Side-chain swaps in a nanobody against a MoaF-like domain-containing protein

Target, a MoaF-like domain-containing protein: MTAALPGFAGRTYLFEVDNGAAFRNSYSADGTRLRWEGLGESAGQYEDVPLHTAAIAPGIWFISWTERSGITVSHVMDLNSLTVKVFWTWEGETGRVGELHTGTLTPA

Starting binder, a nanobody: EVQLVESGGGVVQPGGSLRLSCVASRITKLSLIMAWYRQTPGNQRDWLATILYFGSTEYADSVKGRFTVSRDNAKNTVYLQMNSLRPEDTALYYCRDTVDGYWGQGTLVTVSS

The two are predicted to dock like this:
């Protein structure tokens, strides 16, 4: 009997956000790390981050990480529909800011 | 060393428009968080706008609706589009790498009738 890997483990997705942002997201084979890479207007931006993950329901994952800049990102990833709810939060000039967006995944 | 170079400043009449550019050199990528500031003689630098790598922006109340920040990471460039300019917008404009704290040299904008 082997421990179940999360469904995103070892996969790469094109992640397109409702605000026009786009990323190539590559999950490590064991599902513990993400390399995200910006596309289009975000081209040239990237980071390899360790993940905090939890199963929500079959095919649905909570995924969260922090970035060197202090930006924190949380996903509710639904692999059944290939959709993500994403919450970005960062320290703005007048206080902590958060934004909720929806995006889609395309297997790459 | 990272070097931020602003350009696009000049003299413009009230109500006019200018587009400032900030090119980052000697680096492989723009900072995840880039910002614009301005300074008048004898005063501290005032924050104007911030742009994140995922496209989100934040503006100071004094410029909201008139100024738009954008970025083109392929060109290592951040832009500030300034519309409906007023005499009080006259200042030296700086871009900043907010994560690592680098500043550019500034570009002068003069709004006068």
């Amino acid at each position: 009997m082997t421990a179940a890997l999360p469904g995103f483990a070892g996969r790469t997705y094109l992640f397109e956000v409702d605000n026009g942002a786009a990323f190539r997201n590559s999950y490590s084979a064991d599902g513990t790390r993400l390399r995200w890479e910006g596309l289009g207007e975000s081209a040239g931006q990237y980071e390899d981050v360790p993940l905090h993950t939890a199963a929500i329901a079959p095919g649905i994952w909570f995924i969260s990480w922090t970035e060197r800049s202090g930006i924190t990102v949380s996903h509710v990833m639904d692999l059944n529909s290939l959709t993500v709810k994403v919450f970005w939060t960062w320290e703005g000039e007048t206080g902590r800011v958060g934004e909720l967006h929806t995006g889609t995944l395309t297997p790459a | 060393e990272v070097q931020l170079v602003e350009s696009g400043g000049g003299v413009v009449q009230p109500g006019g428009s200018l587009r400032l550019s900030c090119v980052a050199s000697r680096i492989t990528k723009l900072s995840l968080i880039m910002a614009w500031y301005r300074q008048t003689p004898g005063n501290q630098r005032d924050w104007l706008a911030t742009i994140l790598y995922f496209g989100s922006t934040e503006y100071a109340d004094s410029v909201k609706g008139r100024f738009t920040v954008s970025r083109d990471n392929a060109k290592n460039t951040v832009y500030l589009q300034m519309n409906s300019l007023r005499p009080e917008d006259t200042a030296l404009y700086y871009c900043r790498d907010t994560v690592d704290g680098y500043w550019g040299q500034g570009t002068l904008v003069t709004v006068s009738s």

The target site combines hydrophobic strand residues (Phe23, Trp36, Ile71, Trp88, Trp90) with polar and charged ones, including Gln45, Glu67, Arg68 and Glu93. The nanobody meets it with its binding loops, CDR1 to CDR3, and some framework. Every swap is in the binder, and numbering is sequential along each chain. All structures and binding changes here are computed predictions, not laboratory observations.

How does swapping tyrosine 53 to aspartate and phenylalanine 54 to methionine rate for binding?

Result: Very harmful, the prediction says. In CDR2, Tyr53 lies against the target's Phe23, Trp36 and Ile71 and hydrogen-bonds to its Glu67, while Phe54 meets the target's Ile71, Trp88 and Trp90. The variant cannot be placed reliably, perhaps because both rings are gone and a negative charge faces target Glu67.

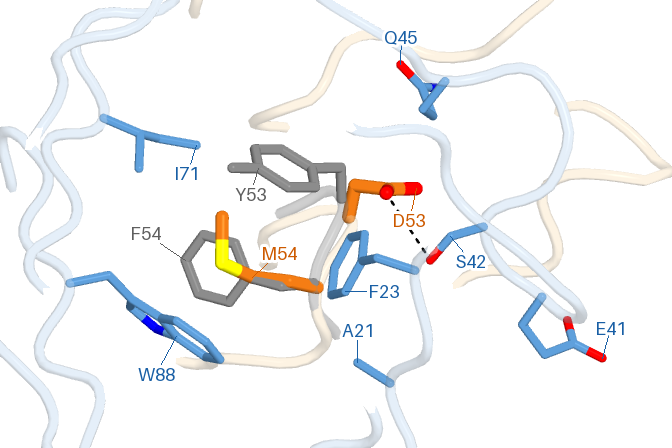
Tyrosine 53 to aspartate and phenylalanine 54 to methionine, with old side chains gray, new ones orange and target residues, including Phe23, Ile71 and Trp88, blue. Here and below, any dashes link polar atoms that lie close in one sampled model; the text counts only contacts that most of the models share.

Assume tyrosine 53 to phenylalanine and valine 99 to serine are introduced. Is binding predicted to drop?

Result: Yes, predicted to drop sharply. Phenylalanine lacks the hydroxyl for bonding to target Glu67, and serine replaces a CDR3 valine resting on target Ser69. No dependable binding arrangement emerges, and either swap could be responsible.

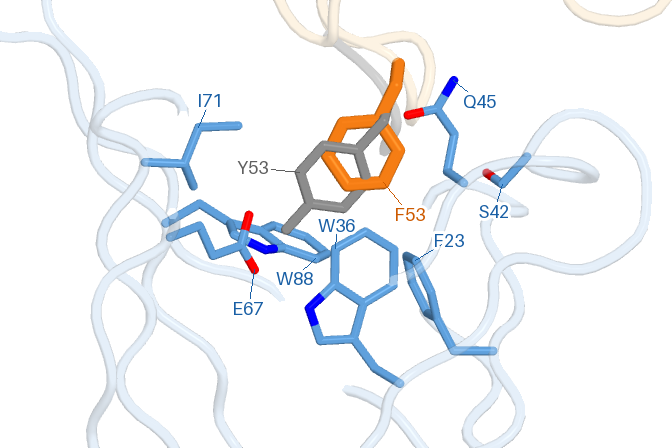
Tyrosine 53 to phenylalanine, near target Phe23, Trp36 and Glu67.

Is serine 31 to glycine neutral as far as binding goes?

Result: No, it is predicted to be beneficial, and it is carried forward. Either CDR1 residue only grazes target Gln45. Elsewhere, binder Lys29 stops leaning on target Tyr46, and binder Asn73 loses its hydrogen bond to target Gln45, so the contacts do not explain the gain.

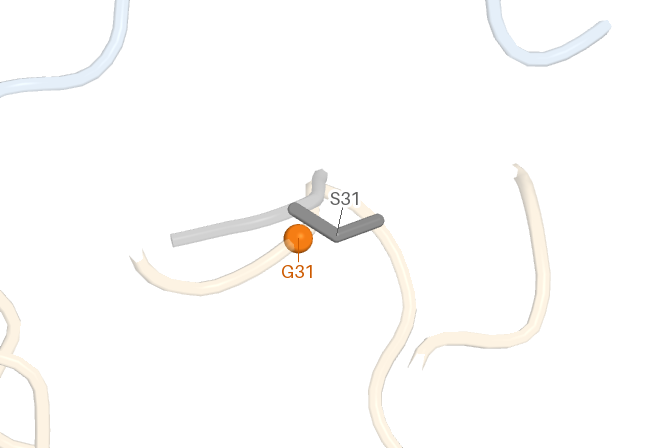
Serine 31 to glycine, with no target residue near enough to draw.

Could you say whether, after tyrosine 53 to arginine, the binder attaches better?

Result: No, it is predicted to attach less well. Arginine forms a salt bridge with target Glu67 and still reaches the target's Trp36 and Ile71, but leaves its Phe23 and Gln45. Pairing charges apparently cannot replace the ring's fit.

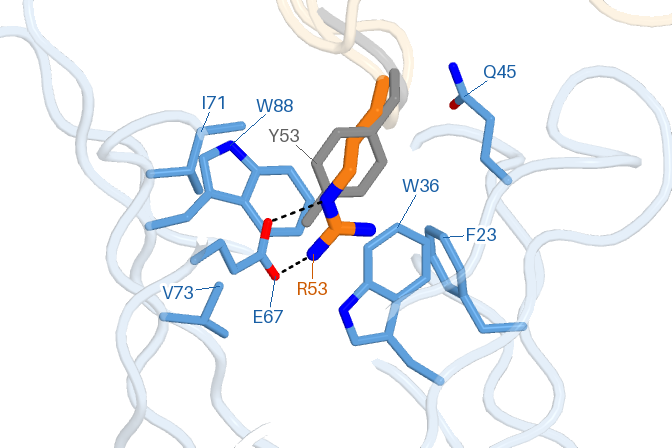
Tyrosine 53 to arginine, near target Phe23, Trp36 and Glu67.

Is tyrosine 53 to histidine a gain or a loss for binding?

Result: Seemingly a loss, as modelled. The smaller ring stays against the target's Phe23, Trp36 and Gln45 but loses its Ile71 and the hydrogen bond to its Glu67. Tyrosine probably suits this pocket by being both aromatic and long enough.

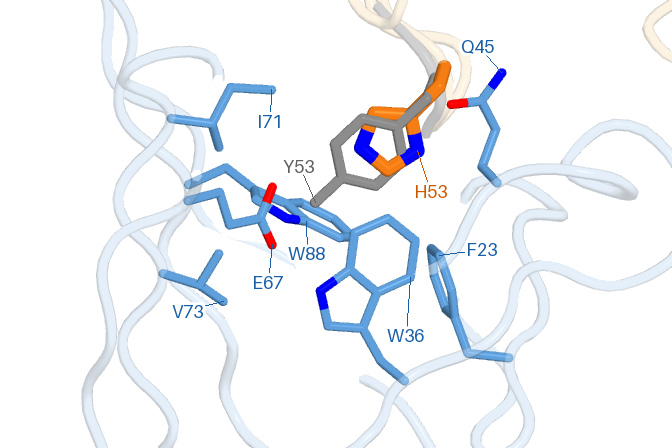
Tyrosine 53 to histidine, near target Trp36, Glu67 and Ile71.

Does leucine 52 to alanine give better affinity than the best design so far?

Result: No, poorer predicted affinity. Leu52 in CDR2 rests on target Trp90, whereas alanine makes no lasting contact. Binder Thr50 now meets that tryptophan, but seems a poor substitute for a branched hydrophobic side chain at 52.

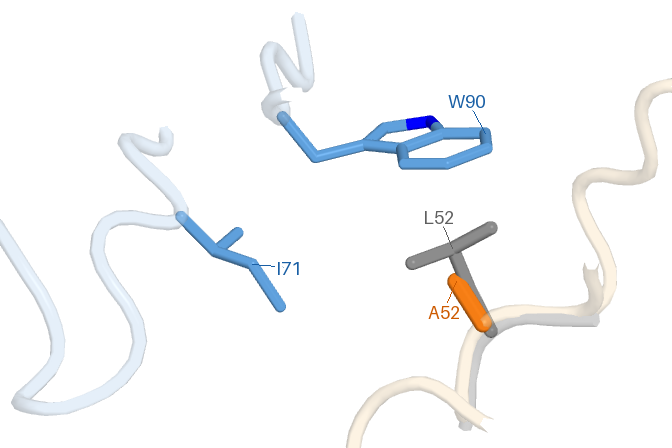
Leucine 52 to alanine, beside target Ile71 and Trp90.

How does swapping leucine 30 to threonine and aspartate 100 to glutamine rate for binding?

Result: Very harmful, by prediction. Beforehand, the backbone of Leu30 in CDR1 hydrogen-bonds to target Gln45, and Asp100 in CDR3 forms a salt bridge with target Arg68. Losing that charge may matter, but the variant has no trustworthy placement and neither swap is tested alone.

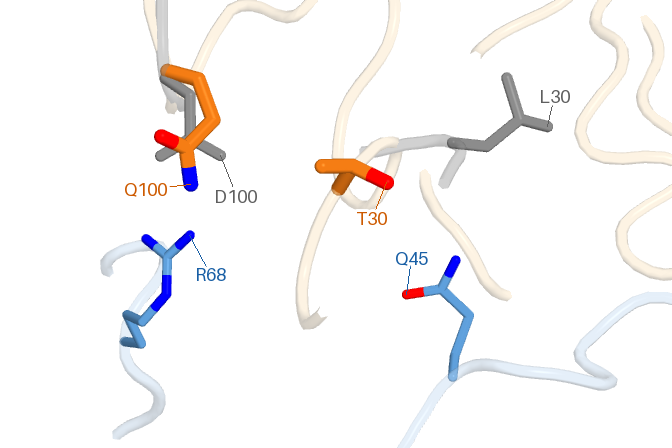
Leucine 30 to threonine and aspartate 100 to glutamine, overlaid on the earlier design's pose near target Gln45 and Arg68.

Assume serine 56 to glycine is introduced. Is binding predicted to drop?

Result: No, predicted to stay level, and serine stays. Ser56 in CDR2 touches target Trp90 and hydrogen-bonds to target Glu99, while glycine hardly reaches either. A new hydrogen bond from binder Asn73 to the backbone of target Ala43 may compensate.

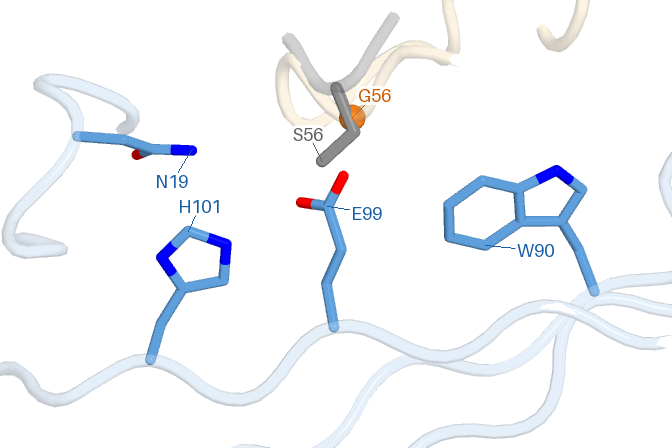
Serine 56 to glycine, near target Trp90 and Glu99.

Is threonine 28 to glutamate, with threonine 98 to arginine, a neutral change for binding?

Result: No, it is predicted to be beneficial, and both swaps are kept. Neither threonine holds a stable target contact, nor does Glu28 in CDR1. Arg98 in CDR3, however, hydrogen-bonds to the backbone of target Glu91 and forms a salt bridge with target Glu93. A long, positive side chain plausibly suits this acidic stretch, though this design does not separate the swaps.

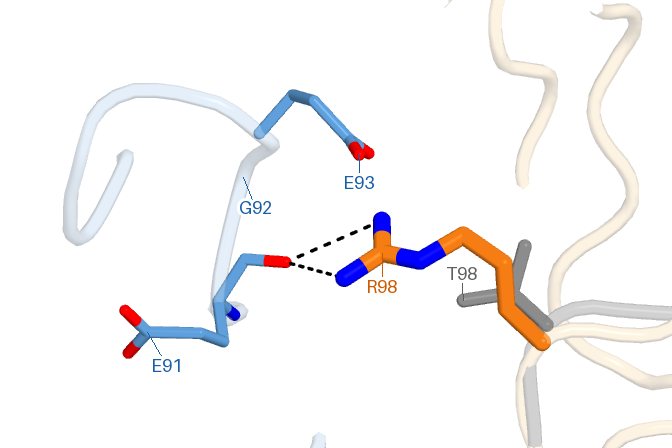
Threonine 98 to arginine, beside target Glu91, Gly92 and Glu93.

Could you say whether, after glutamate 28 to threonine and lysine 29 to proline, the binder attaches better?

Result: No, it is expected to attach about as before, and neither swap is kept. Position 28 remains out of steady contact. Proline gives up lysine's contact with target Gly44, while binder Asn73 gains a hydrogen bond to the backbone of target Ala43. This suggests that neither Glu28 nor Lys29 is essential.

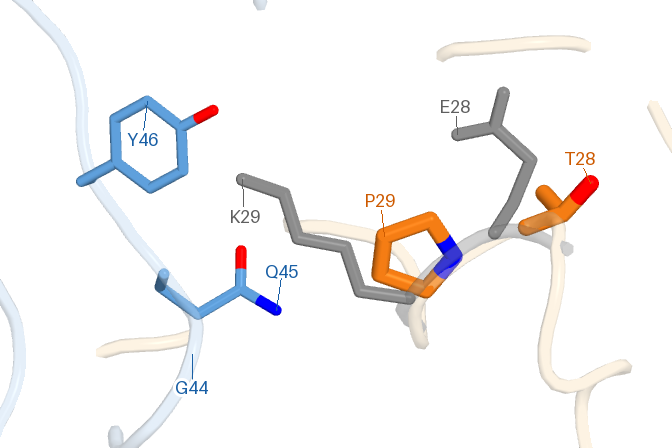
Glutamate 28 to threonine and lysine 29 to proline, with target Gly44, Gln45 and Tyr46.

Is leucine 32 to alanine, with leucine 52 to valine, a gain or a loss for binding?

Result: Seemingly a large gain, as computed, and both swaps go forward. Leu32 in CDR1 presses on the target's Gln45 and Ser69, which alanine merely brushes. Val52 keeps target Trp90 but lets go of target Ile71. Meanwhile Glu58 in the binder's CDR2 newly meets the target's Gly92 and hydrogen-bonds to its Thr94 and Glu93 backbone. The smaller side chains may let the nanobody settle against that loop, but neither can take the credit alone.

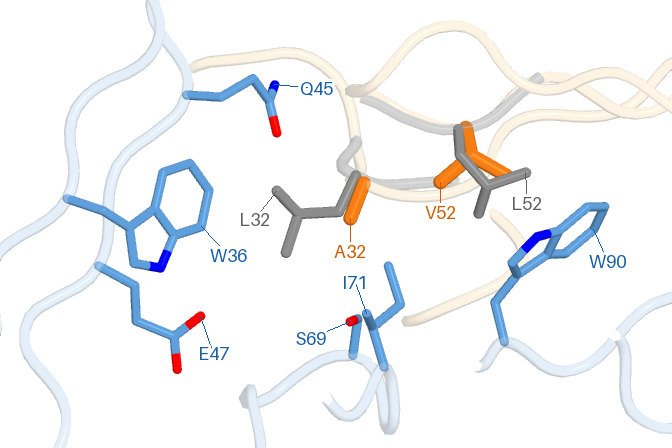
Leucine 32 to alanine and leucine 52 to valine, near target Gln45, Ser69, Ile71 and Trp90.

Does glycine 31 to serine give better affinity than the best design so far?

Result: No, about equal predicted affinity, so glycine stays. Both residues just skim target Gln45. Glycine's earlier advantage does not reappear, so it may depend on the surrounding residues.

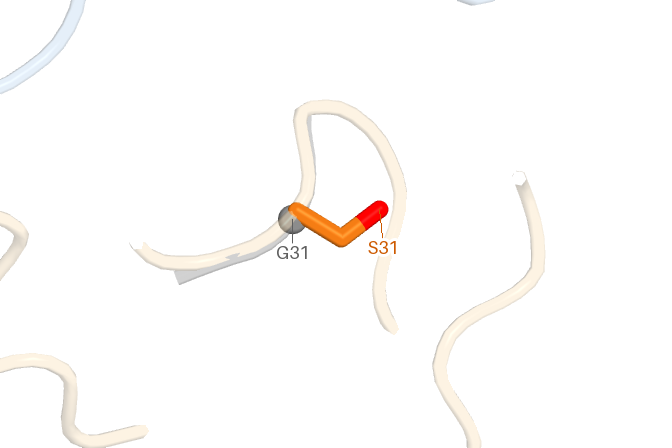
Glycine 31 to serine, with no target residue near enough to draw.

How does swapping leucine 30 to tyrosine and tyrosine 53 to arginine rate for binding?

Result: Harmful, the prediction says. Tyr30 reaches target Arg68, and the backbone hydrogen bond to target Gln45 passes from binder position 30 to Ile27. Arg53 again pairs with the target's Glu67 while losing its Phe23 and Gln45, and binder Glu58 loses its bond to target Thr94. The decline fits arginine's earlier showing, leaving the effect of Tyr30 uncertain.

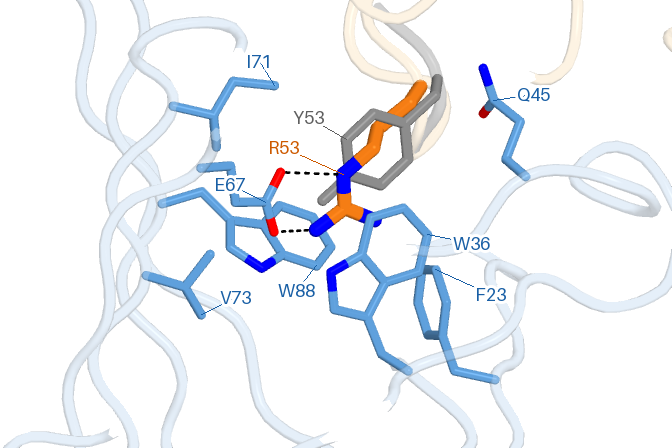
Tyrosine 53 to arginine, among target Phe23, Gln45 and Glu67.

Assume phenylalanine 54 to tyrosine and aspartate 100 to isoleucine are introduced. Is binding predicted to drop?

Result: Yes, predicted to drop. Tyr54 keeps the target's Trp88, touches its Glu99 and hydrogen-bonds to its Trp90, but no longer nestles against that tryptophan or target Ile71. Ile100 loses the salt bridge to target Arg68. A hydroxyl in a hydrophobic patch, the missing charge, or both could be the cause.

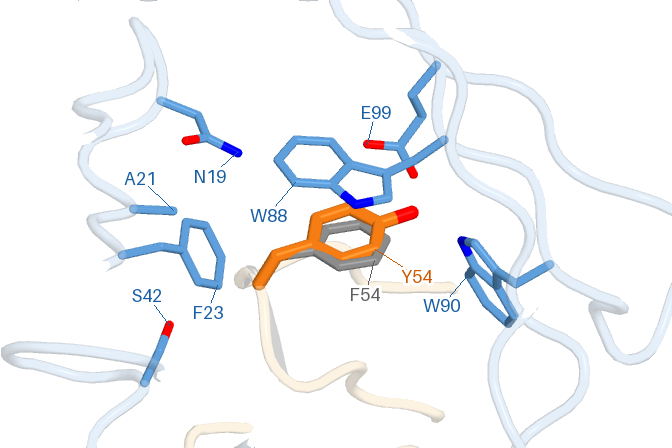
Phenylalanine 54 to tyrosine, near target Trp88, Trp90 and Glu99.

Is glutamate 58 to leucine, with valine 99 to methionine, a neutral change for binding?

Result: No, it is predicted to be highly detrimental. Leucine cannot make glutamate's hydrogen bonds to the target's Glu93 and Thr94, and methionine might crowd target Ser69, where valine sits. Both ideas are tentative, since the variant's position on the target is uncertain.

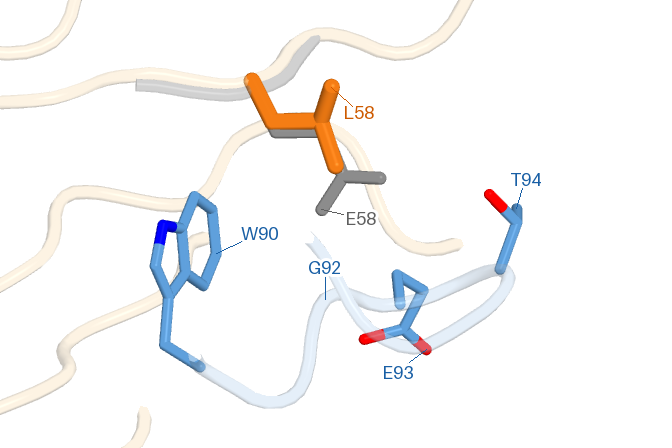
Glutamate 58 to leucine, overlaid on the earlier design's pose near target Gly92, Glu93 and Thr94.

Could you say whether, after lysine 29 to tyrosine, the binder attaches better?

Result: No, it is predicted to attach about as before, and lysine stays. Both residues lie against the target's Gly44 and Tyr46. Only lysine hydrogen-bonds to the latter's backbone, so that bond seems minor or easily offset.

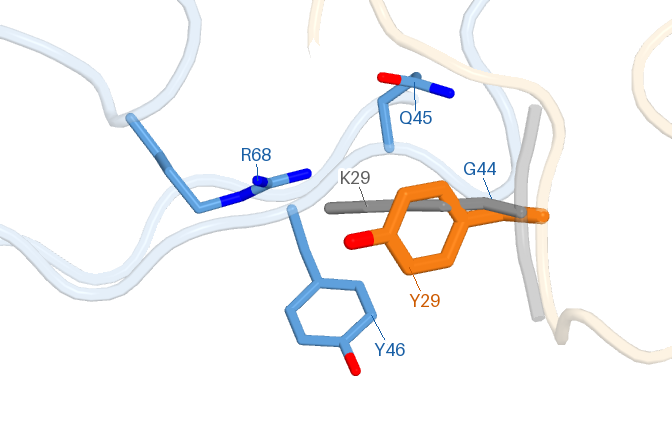
Lysine 29 to tyrosine, beside target Gly44 and Tyr46.

The best design overall carries threonine 28 to glutamate, serine 31 to glycine, leucine 32 to alanine, leucine 52 to valine and threonine 98 to arginine. It is predicted to bind far better than the starting nanobody.

Its sequence: EVQLVESGGGVVQPGGSLRLSCVASRIEKLGAIMAWYRQTPGNQRDWLATIVYFGSTEYADSVKGRFTVSRDNAKNTVYLQMNSLRPEDTALYYCRDRVDGYWGQGTLVTVSS

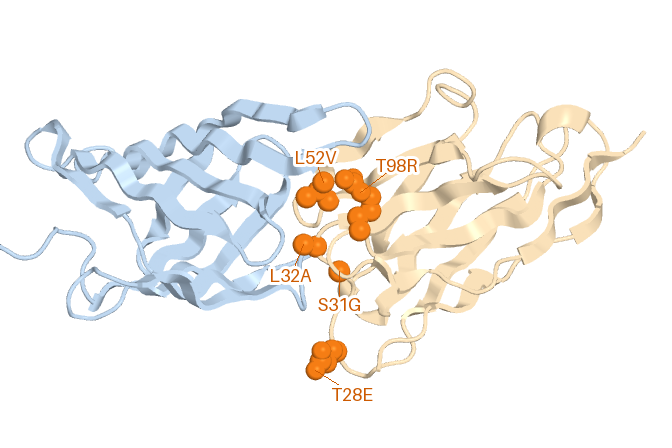
The whole final complex, with the target pale blue, the binder pale orange and side chains that differ from the start as orange spheres.

Against this target, the predictions favor an aromatic core in CDR2. Binder Tyr53 spans the target's Phe23, Trp36, Ile71 and Glu67, Phe54 lies against the target's Trp88 and Trp90, and a branched hydrophobic residue at 52 also meets that Trp90. Valine does well there when paired with a small alanine at 32.

Around this core, the favored design places charged side chains: Glu58 hydrogen-bonding to the target's Glu93 and Thr94, Arg98 opposite target Glu93, and Asp100 opposite target Arg68. A compact Val99 rests on target Ser69. Support for these, as for Phe54, comes only from paired swaps. Binder positions 28, 29 and 56 appear more tolerant, as does 31 in the final setting.

The predictions argue against replacing Tyr53, even to gain a salt bridge, and against trimming 52 to alanine. Less certainly, they discourage removing the negative charges at 58 and 100 or altering Phe54 and Val99.